Client: The target is a NUDIX hydrolase from Propionibacteriales, possibly one domain of it, and the binder is a nanobody.
Target sequence: MVTWDMFGGGESVGVLALTPERRVVCVRQFRPGPDRVVLNIPGGFVEPGETPEQAGVRELTEETGYVSDDLTHVATAMSASSTSRRHVVIARDAQPLGSQRLDEYEDCEPVVLDVAEVRAELRAGRMTGNELVYLALDHAHLL
Starting design: EVQLVESGGGLVQAGGSLRLSCVASGITLSRRVRAWYRQPPGNERDWVATIVYGPTFYADSVKGRFTVSRDNAKNTLYLQMNSLEPEDTATYYCWDLRDQIWGQGTLVTVSS

Structure prediction before any mutation:
């Protein structure tokens, strides 16, 4: 997922992926220096010919190995300083494909958190993409 | 009432090709996440390939050799397997995410 709008009006998607237990599939990255964990939701650019749902499930699966067939495009956020469109997709009943994908993300790994944990990370400023995450939680009635 | 039936397995020499089919009844495949798994003799079931709406995903061991596809008109999922190796010997299963349903499997044996 892109935390900054692209000049020229590109499209991106962020995915709030919920497991059947109503936990959130996030992406954790380790930064240089102190071992800092930076959280985000899965996401990225929408490719030509994709709907937001298609881009969302592609990015979710590529970044975390989780899949879902229950995706809804719930919002599009825009910035006053950019014409970029940032789509918000909720993916429900997200489940992993298998364990072998976890071994391939040494600097970036999926992590499954309770909604309360996600909200705590948002409040603490440790989660990027916060605007889209709040929009998704609001639409999912999890705030 | 939902059923998945695999077919197309058999004996093939290394380097050969097979196409597996998974026919679904009681559901429409077009909007579902569907996958192929395989269970080698004496081992656990391993993920092989998944089709998600449009995108496809493959295990590293089969990437470049196997292709998953679907035919919505026939309600059928396919696995095209090329450049088969003895390590591909397994019972191959079709799986549906939404209903958590497996087919009965089709045996593929690759001889050296």
């Amino acid at each position: 997922m892109v935390t900054w709008d692209m000049f020229g009006g590109g499209e991106s998607v962020g995915v709030l992926a919920l497991t059947p237990e109503r936990r959130v599939v996030c992406v954790r990255q380790f930064r240089p220096g102190p071992d800092r964990v930076v959280l985000n939701i899965p996401g990225g650019f929408v490719e030509p010919g994709e709907t937001p749902e298609q881009a969302g499930v592609r990015e979710l699966t590529e970044e975390t190995g989780y899949v879902s067939d229950d995706l809804t495009h719930v919002a599009t956020a825009m910035s006053a300083s950019s014409t970029s469109r940032r789509h918000v997709v909720i993916a429900r009943d997200a489940q992993p494909l298998g364990s072998q994908r976890l071994d391939e993300y040494e600097d970036c790994e999926p992590v499954v958190l309770d909604v309360a944990e996600v909200r705590a990370e948002l409040r603490a400023g440790r989660m990027t993409g916060n605007e889209l995450v709040y929009l998704a939680l609001d639409h999912a009635h999890l705030l | 009432e939902v059923q998945l039936v695999e077919s197309g397995g058999g004996l093939v020499q290394a380097g050969g090709s097979l196409r597996l089919s998974c026919v679904a009844s009681g559901i429409t495949l077009s909007r579902r996440v569907r996958a192929w798994y395989r269970q080698p003799p004496g081992n656990e079931r391993d993920w092989v390939a998944t089709i998600v709406y449009g995108p496809t995903f493959y295990a590293d061991s089969v990437k470049g050799r196997f292709t998953v596809s679907r035919d919505n008109a026939k309600n059928t999922l396919y696995l095209q397997m090329n450049s088969l190796e003895p390590e591909d010997t397994a019972t191959y299963y079709c799986w549906d995410l939404r209903d958590q349903i497996w087919g009965q499997g089709t045996l593929v044996t690759v001889s050296s």
How does the starting design sit?

Consultant: Residues are numbered sequentially along each chain. Every structure and every outcome discussed here is computed by a model, not measured, so whether any of these designs really binds is unknown. In the predicted complex, the binder's CDR2 lies along a target helix: Val52 and Tyr53 touch Val57, Pro55 touches Arg58, and Phe57 rests on Thr61 and Glu62. Tyr53 also reaches Leu71 and hydrogen-bonds to the backbone of Asp69. CDR1 Val33 contacts target Val67 and Asp69. In CDR3, the binder's Leu97 covers Val67, Ser68 and Gln95, while Gln100 hydrogen-bonds to Gln95. Binder residues Tyr37, Trp47 and Thr50 meet the target's own Leu97.

Client: Begin at the end of CDR2. Does Phe57Asp reduce binding to the target?

Consultant: Yes, it is predicted to reduce it, so Phe57 stays. Phe57 lays an aromatic ring against Thr61 and Glu62; the model finds no reliable placement for Asp57. A likely reason is that aspartate gives up the ring's nonpolar surface and brings a negative charge towards Glu62, which is also negative.

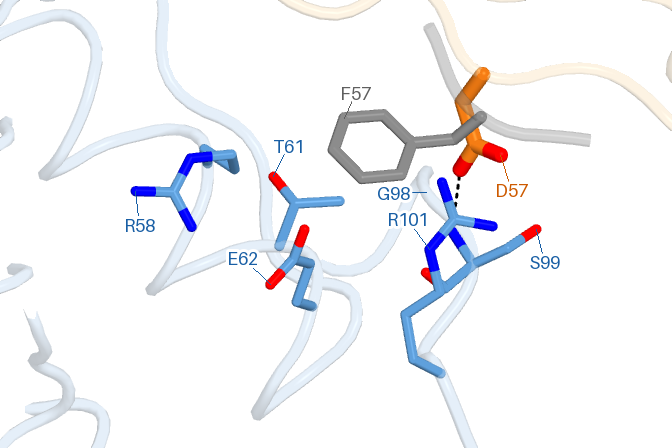
Phe57Asp, with the old side chain in gray, the new one in orange and target residues including Arg58, Thr61 and Glu62 in blue. Throughout, dashed lines are the polar contacts of just the one model drawn; the text follows the consensus of the predictions, so the two can differ.

Client: Glutamate is a longer acid. Does the Phe57Glu variant bind the target less well than the working design?

Consultant: Yes, less well, according to the prediction, and the working design is unchanged. The contacts of Phe57 with Thr61 and Glu62 are again replaced by a side chain whose position cannot be trusted. The extra length leaves the chemistry the same: an acid where an aromatic ring had been, probably a poor match for Glu62.

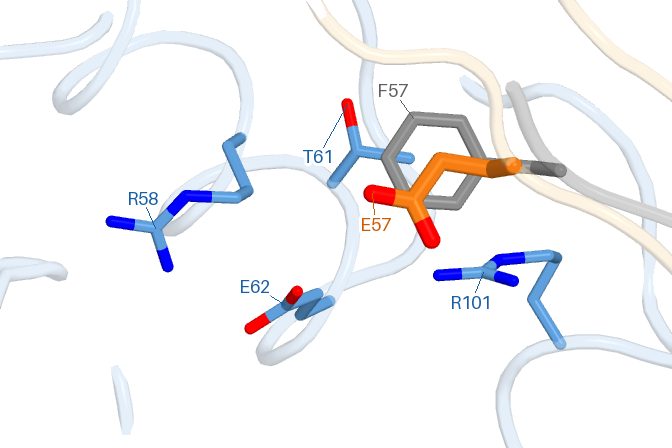
Phe57Glu, shown with target residues Arg58, Thr61, Glu62 and Arg101.

Client: Turn to CDR1. Rank Val33Trp against the working design: which binds the target more strongly?

Consultant: The working design is predicted to bind more strongly, and it keeps Val33. That valine is a modest nonpolar side chain touching Val67 and Asp69 of the target. Trp33 has no dependable position in the model. Tryptophan is far larger, so crowding is a reasonable inference, though the missing pose means it cannot be seen directly.

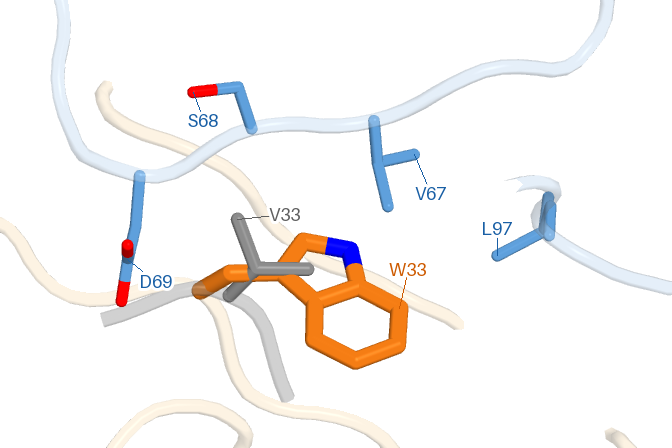
Val33Trp, shown with target residues Val67, Ser68, Asp69 and Leu97.

Client: Is the Val33Phe variant, with a somewhat smaller aromatic, predicted to strengthen or weaken binding to the target?

Consultant: Predicted to weaken it; Val33 remains. As with tryptophan, the contacts valine makes with Val67 and Asp69 give way to a side chain the model cannot place with confidence. Phenylalanine is still much bulkier than valine, and size may again be the problem.

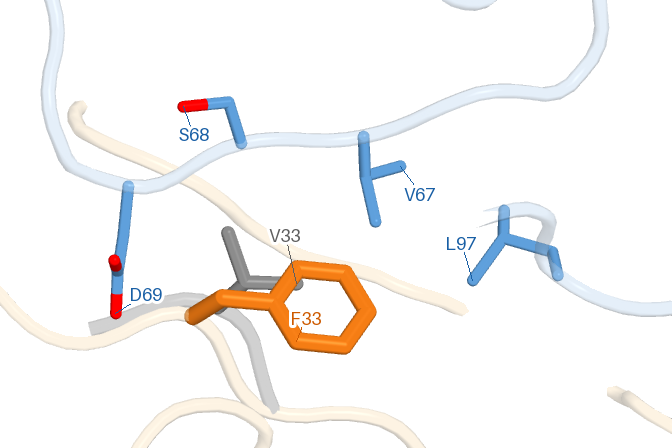
Val33Phe, shown with target residues Val67, Ser68, Asp69 and Leu97.

Client: Now three substitutions at once, across CDR1 and CDR2. Does Val33Arg/Tyr53Ser/Pro55Gln reduce binding to the target?

Consultant: Yes, the prediction is reduced binding, and none of the three is kept. Before the change, Val33 touches Val67 and Asp69, Pro55 touches Arg58, and Tyr53 spans Val57, Asp69 and Leu71 with a hydrogen bond to the backbone of Asp69. Afterwards, none of the new side chains has a trustworthy position. Serine is too small to replace tyrosine's broad surface, which may contribute, but the design cannot say which substitution does the harm.

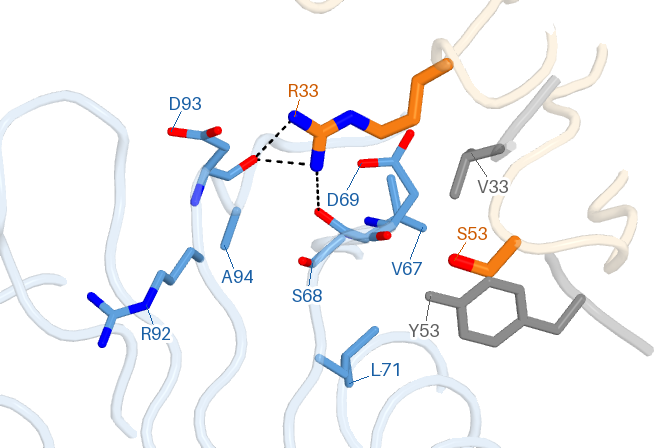
Val33Arg and Tyr53Ser, shown with target residues including Val67, Asp69, Leu71 and Asp93.

Client: Another triple in the same two loops: Arg32Asp/Val52Tyr/Tyr53Phe. Does this variant bind the target less well than the working design?

Consultant: Yes, less well by prediction, so the working design stands. Arg32 only grazes Asp69, Val52 sits on Val57, and Tyr53 makes the contacts just described. No new side chain is placed reliably. Arg32Asp sets a negative charge near Asp69, and Tyr53Phe removes the hydroxyl, so either could plausibly hurt; the blame cannot be divided.

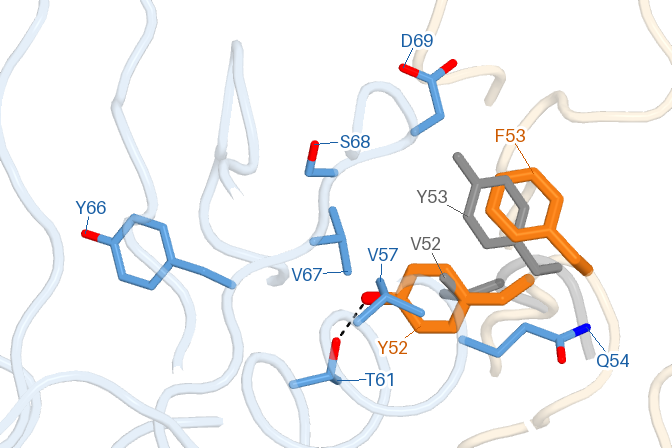
Val52Tyr and Tyr53Phe, shown with target residues including Gln54, Val57, Val67 and Asp69.

Client: Consider the start of CDR2 alone. Rank Thr50Leu against the working design: which binds the target more strongly?

Consultant: The variant is predicted to be the stronger, and Leu50 is carried forward. Both side chains touch the target's Leu97, but leucine offers more nonpolar surface to that nonpolar neighbour, which probably helps. Elsewhere, the binder's Asp46 gains a hydrogen bond to Ser99, and its Leu97 now touches Asp69.

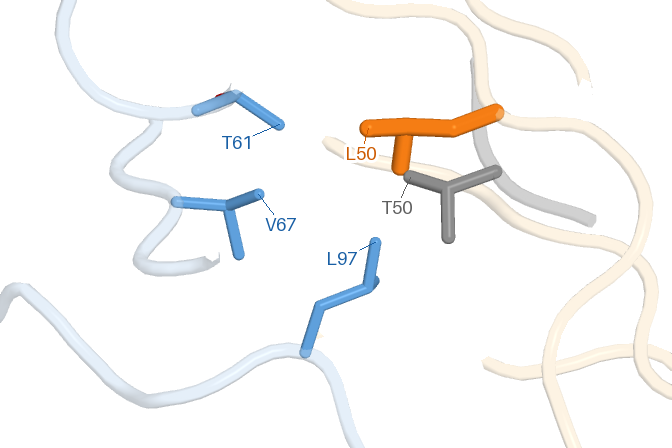
Thr50Leu, shown with target residues Thr61, Val67 and Leu97.

Client: With Leu50 in place, return to position 57. Is the Phe57Trp variant predicted to strengthen or weaken binding to the target?

Consultant: Predicted to weaken it, so Phe57 is retained. In the working design, Phe57 touches Arg58, Thr61 and Glu62. Trp57 keeps Glu62 and picks up Leu102, but loses Arg58 and Thr61. The larger ring system seems to trade helix contacts for a loop contact, so being aromatic is apparently not enough here.

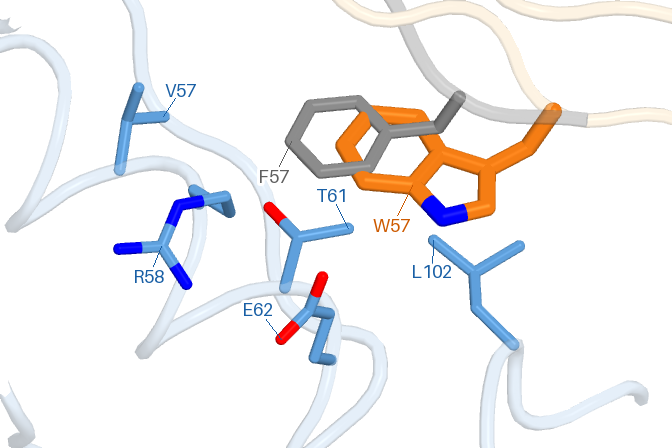
Phe57Trp, shown with target residues Val57, Arg58, Thr61, Glu62 and Leu102.

Client: Does Val33Ser/Leu50Thr/Tyr53Gly reduce binding to the target?

Consultant: Yes, and by a large margin in the prediction; the working design is untouched. Leu50Thr simply reverses the substitution that helped on its own. Tyr53Gly removes the whole side chain that contacts Asp69 and Leu71 and hydrogen-bonds to the backbone of Asp69. Val33 had touched Val67 and Asp69. None of the three replacements is confidently placed. Lost side-chain surface is a likely factor, but the shares of Ser33 and Gly53 cannot be separated.

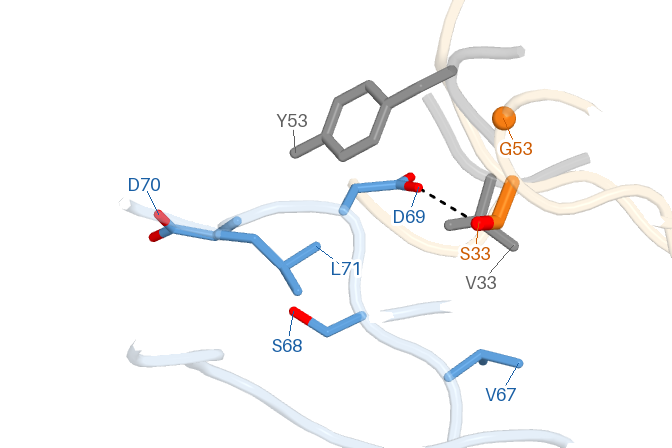
Val33Ser and Tyr53Gly, shown with target residues Val67, Ser68, Asp69, Asp70 and Leu71.

Client: Does the single substitution Val33Ala give a variant that binds the target less well than the working design?

Consultant: No, it is predicted to bind better, and Ala33 joins the working design. Alanine gives up valine's contact with Val67 but stays against Asp69, and its backbone now hydrogen-bonds to that residue. Tyr53 also gains contact with the target's Glu53. The smaller nonpolar side chain may let the backbone come closer to Asp69.

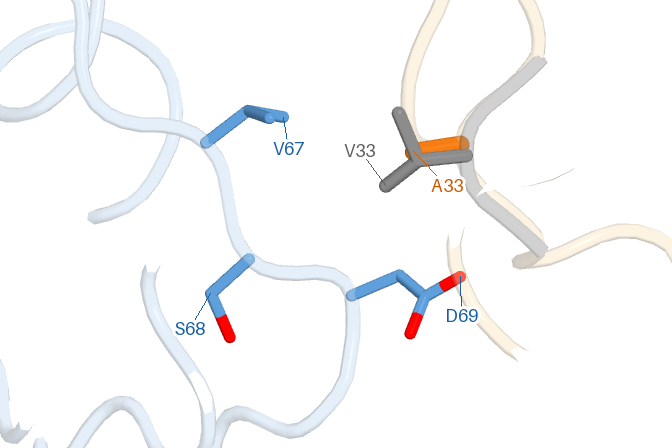
Val33Ala, shown with target residues Val67, Ser68 and Asp69.

Client: Into CDR3. Rank Arg98Trp against the working design: which binds the target more strongly?

Consultant: The working design, by a wide predicted margin, so Arg98 stays. This arginine forms a salt bridge with Asp69 and hydrogen-bonds to its backbone. Trp98 has no credible position, and tryptophan carries no positive charge with which to answer the aspartate. Losing that charge pairing is the probable cause.

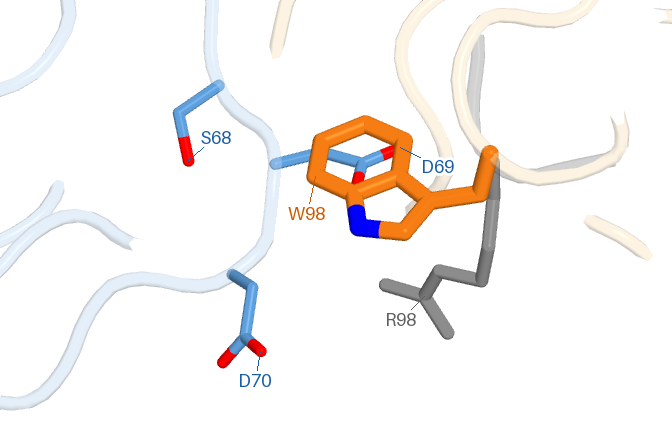
Arg98Trp, laid onto the earlier design's pose, with target residues Ser68, Asp69 and Asp70.

Client: Next door, is the Leu97Glu variant predicted to strengthen or weaken binding to the target?

Consultant: Predicted to weaken it greatly; the binder keeps Leu97. That leucine covers Val67, Ser68, Asp69 and Gln95. Glu97 holds on to Val67 and Gln95 only, and its negative charge lies close to that of Asp69. Repulsion between the two is a likely reason. Trp95 of the binder gains contact with Val67, which does not make up for it in the prediction.

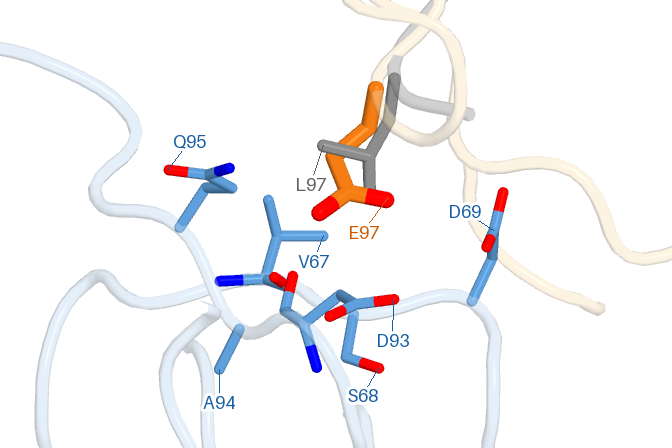
Leu97Glu, shown with target residues including Val67, Ser68, Asp69 and Gln95.

Client: Back in CDR2, does Pro55Ser reduce binding to the target?

Consultant: No, the model expects it to increase, and Ser55 is carried forward. Pro55 makes only a marginal contact with Gln54, and Ser55 has no lasting contact at all, so the benefit is not direct. Around it, Tyr53 gains a backbone hydrogen bond to Gln54 and Asp46 touches Ser99, while Trp47 loses Leu102. Serine lacks proline's rigid ring, so the loop may adjust more easily, but the contacts do not prove it.

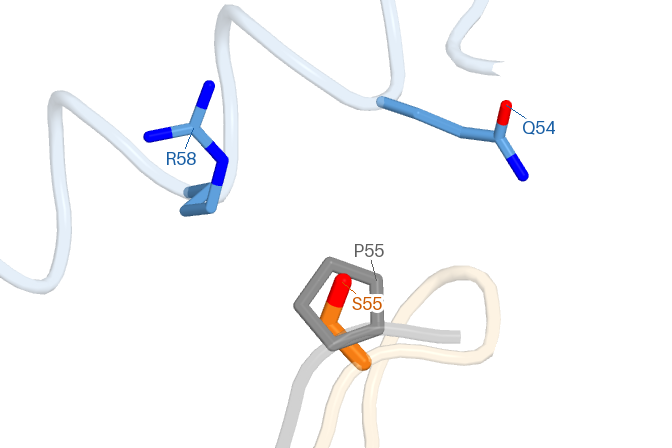
Pro55Ser, shown with target residues Gln54 and Arg58.

Client: Does the Ala33Thr variant bind the target less well than the working design?

Consultant: Yes, less well in the prediction, and Ala33 stays. Thr33 still touches Asp69, but the backbone hydrogen bond to that residue is gone. Val52 also loses contact with Asp69, although Trp47 regains Leu102. Threonine is larger and more polar than alanine; either trait could disturb this close approach.

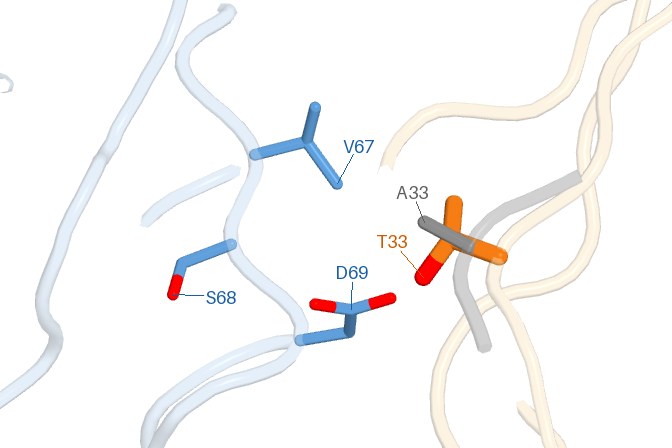
Ala33Thr, shown with target residues Val67, Ser68 and Asp69.

Client: Next, a triple spanning CDR1 and CDR3. Rank Leu29Asp/Arg32Lys/Leu97Lys against the working design: which binds the target more strongly?

Consultant: The variant is predicted to be stronger, and all three substitutions are carried forward. Position 29 has no steady target contact before or after, and position 32 only skims Asp69 either way. The visible change is Lys97: it keeps Val67, Ser68 and Gln95, loses Asp69, and hydrogen-bonds to the backbone of Asp93. A positive charge plausibly suits this acidic neighbourhood, but the gain belongs to the set. Nearby, Trp47 touches Leu102 and Trp95 touches Gln95, while Tyr53 loses its hydrogen bond to the backbone of Asp69.

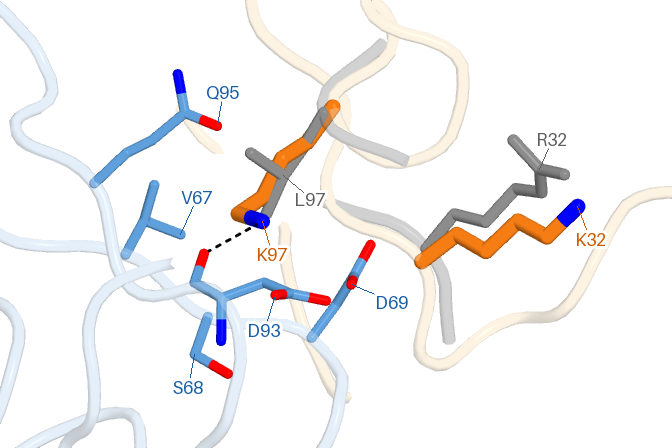
Arg32Lys and Leu97Lys, shown with target residues Val67, Ser68, Asp69, Asp93 and Gln95.

Client: Is the Lys32Ile variant predicted to strengthen or weaken binding to the target?

Consultant: Neither; predicted binding stays about the same, and the working design keeps Lys32. Lysine and isoleucine both make only slight contact with Asp69, so swapping a charged side chain for a nonpolar one probably matters little at this edge. Trp47 gains a contact with Gly98, with no clear benefit.

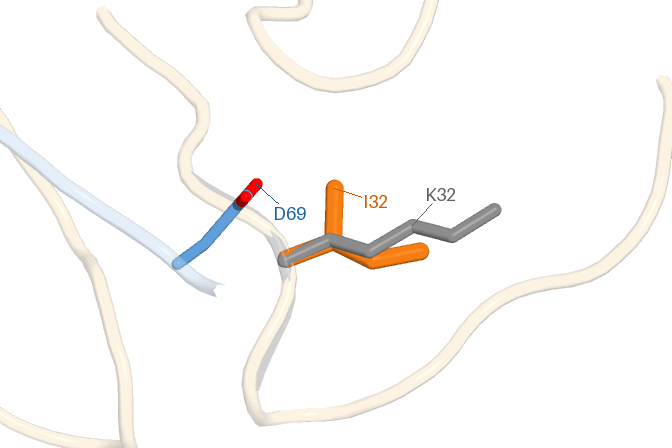
Lys32Ile, shown with target residue Asp69.

Client: And does Ala33Ser reduce binding to the target?

Consultant: Yes, strongly, by prediction, so Ala33 remains. Ser33 still touches Asp69 but loses the backbone hydrogen bond, and Val52 again loses Asp69. New contacts from Phe57 to Leu102 and a hydrogen bond from Lys97 to Gln95 do not compensate. Serine is only slightly larger than alanine, so its polarity may matter, though the contacts do not fully explain so large a drop.

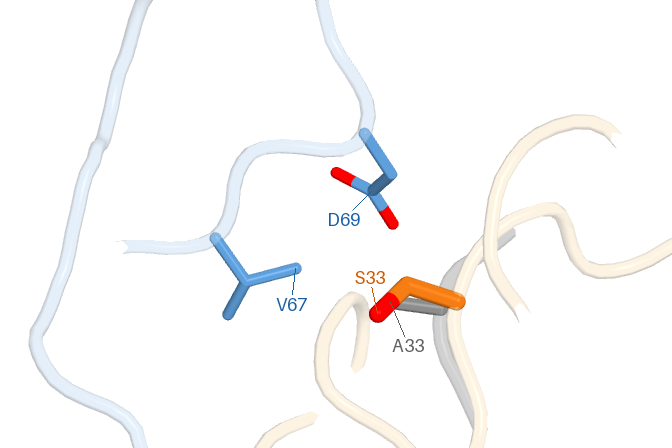
Ala33Ser, shown with target residues Val67 and Asp69.

Client: Which design is the overall best, and how does it compare with the start?

Consultant: It is the one carrying Leu29Asp, Arg32Lys, Val33Ala, Thr50Leu, Pro55Ser and Leu97Lys, predicted to bind far better than the starting design, with a confidently modelled interface.
Final design: EVQLVESGGGLVQAGGSLRLSCVASGITDSRKARAWYRQPPGNERDWVALIVYGSTFYADSVKGRFTVSRDNAKNTLYLQMNSLEPEDTATYYCWDKRDQIWGQGTLVTVSS

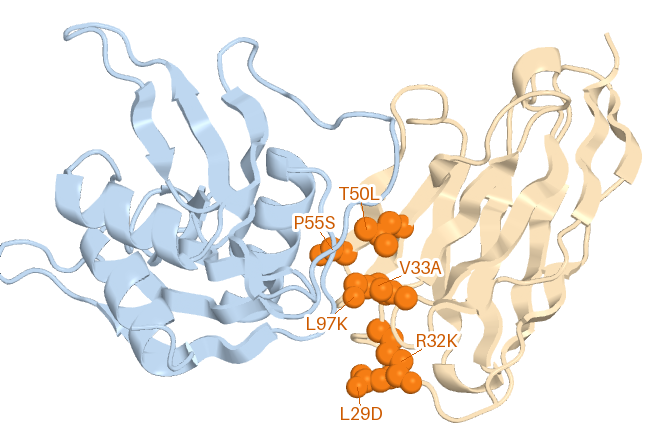
The whole final complex, target in pale blue and binder in pale orange, with side chains that differ from the start as orange spheres.

Client: So what does this target want from a binder?

Consultant: The predictions favor matching three surfaces. Along the helix, position 57 wants phenylalanine: both acids and the larger tryptophan are predicted to be worse. Tyr53 is worth keeping for its wide contacts, though its replacements were only tried alongside other substitutions. Position 55 favors serine over proline, for reasons that remain indirect.

Around Asp69, position 33 favors alanine. Bulky aromatics, threonine and serine all fare worse there, so neither small size nor low polarity is enough alone. Arg98 should keep its positive charge facing Asp69. At position 97, avoid glutamate; lysine looks suitable, with the caution that it arrived with two other substitutions. Position 32 appears tolerant, since lysine and isoleucine come out level.

At the target's Leu97, a nonpolar leucine at position 50 is favored over threonine. Tyr37, Asp46 and Trp47 support that side in the final model, but were never varied, so their importance is inferred from contacts alone. Above all, avoid adding negative charge beside Glu62 or Asp69.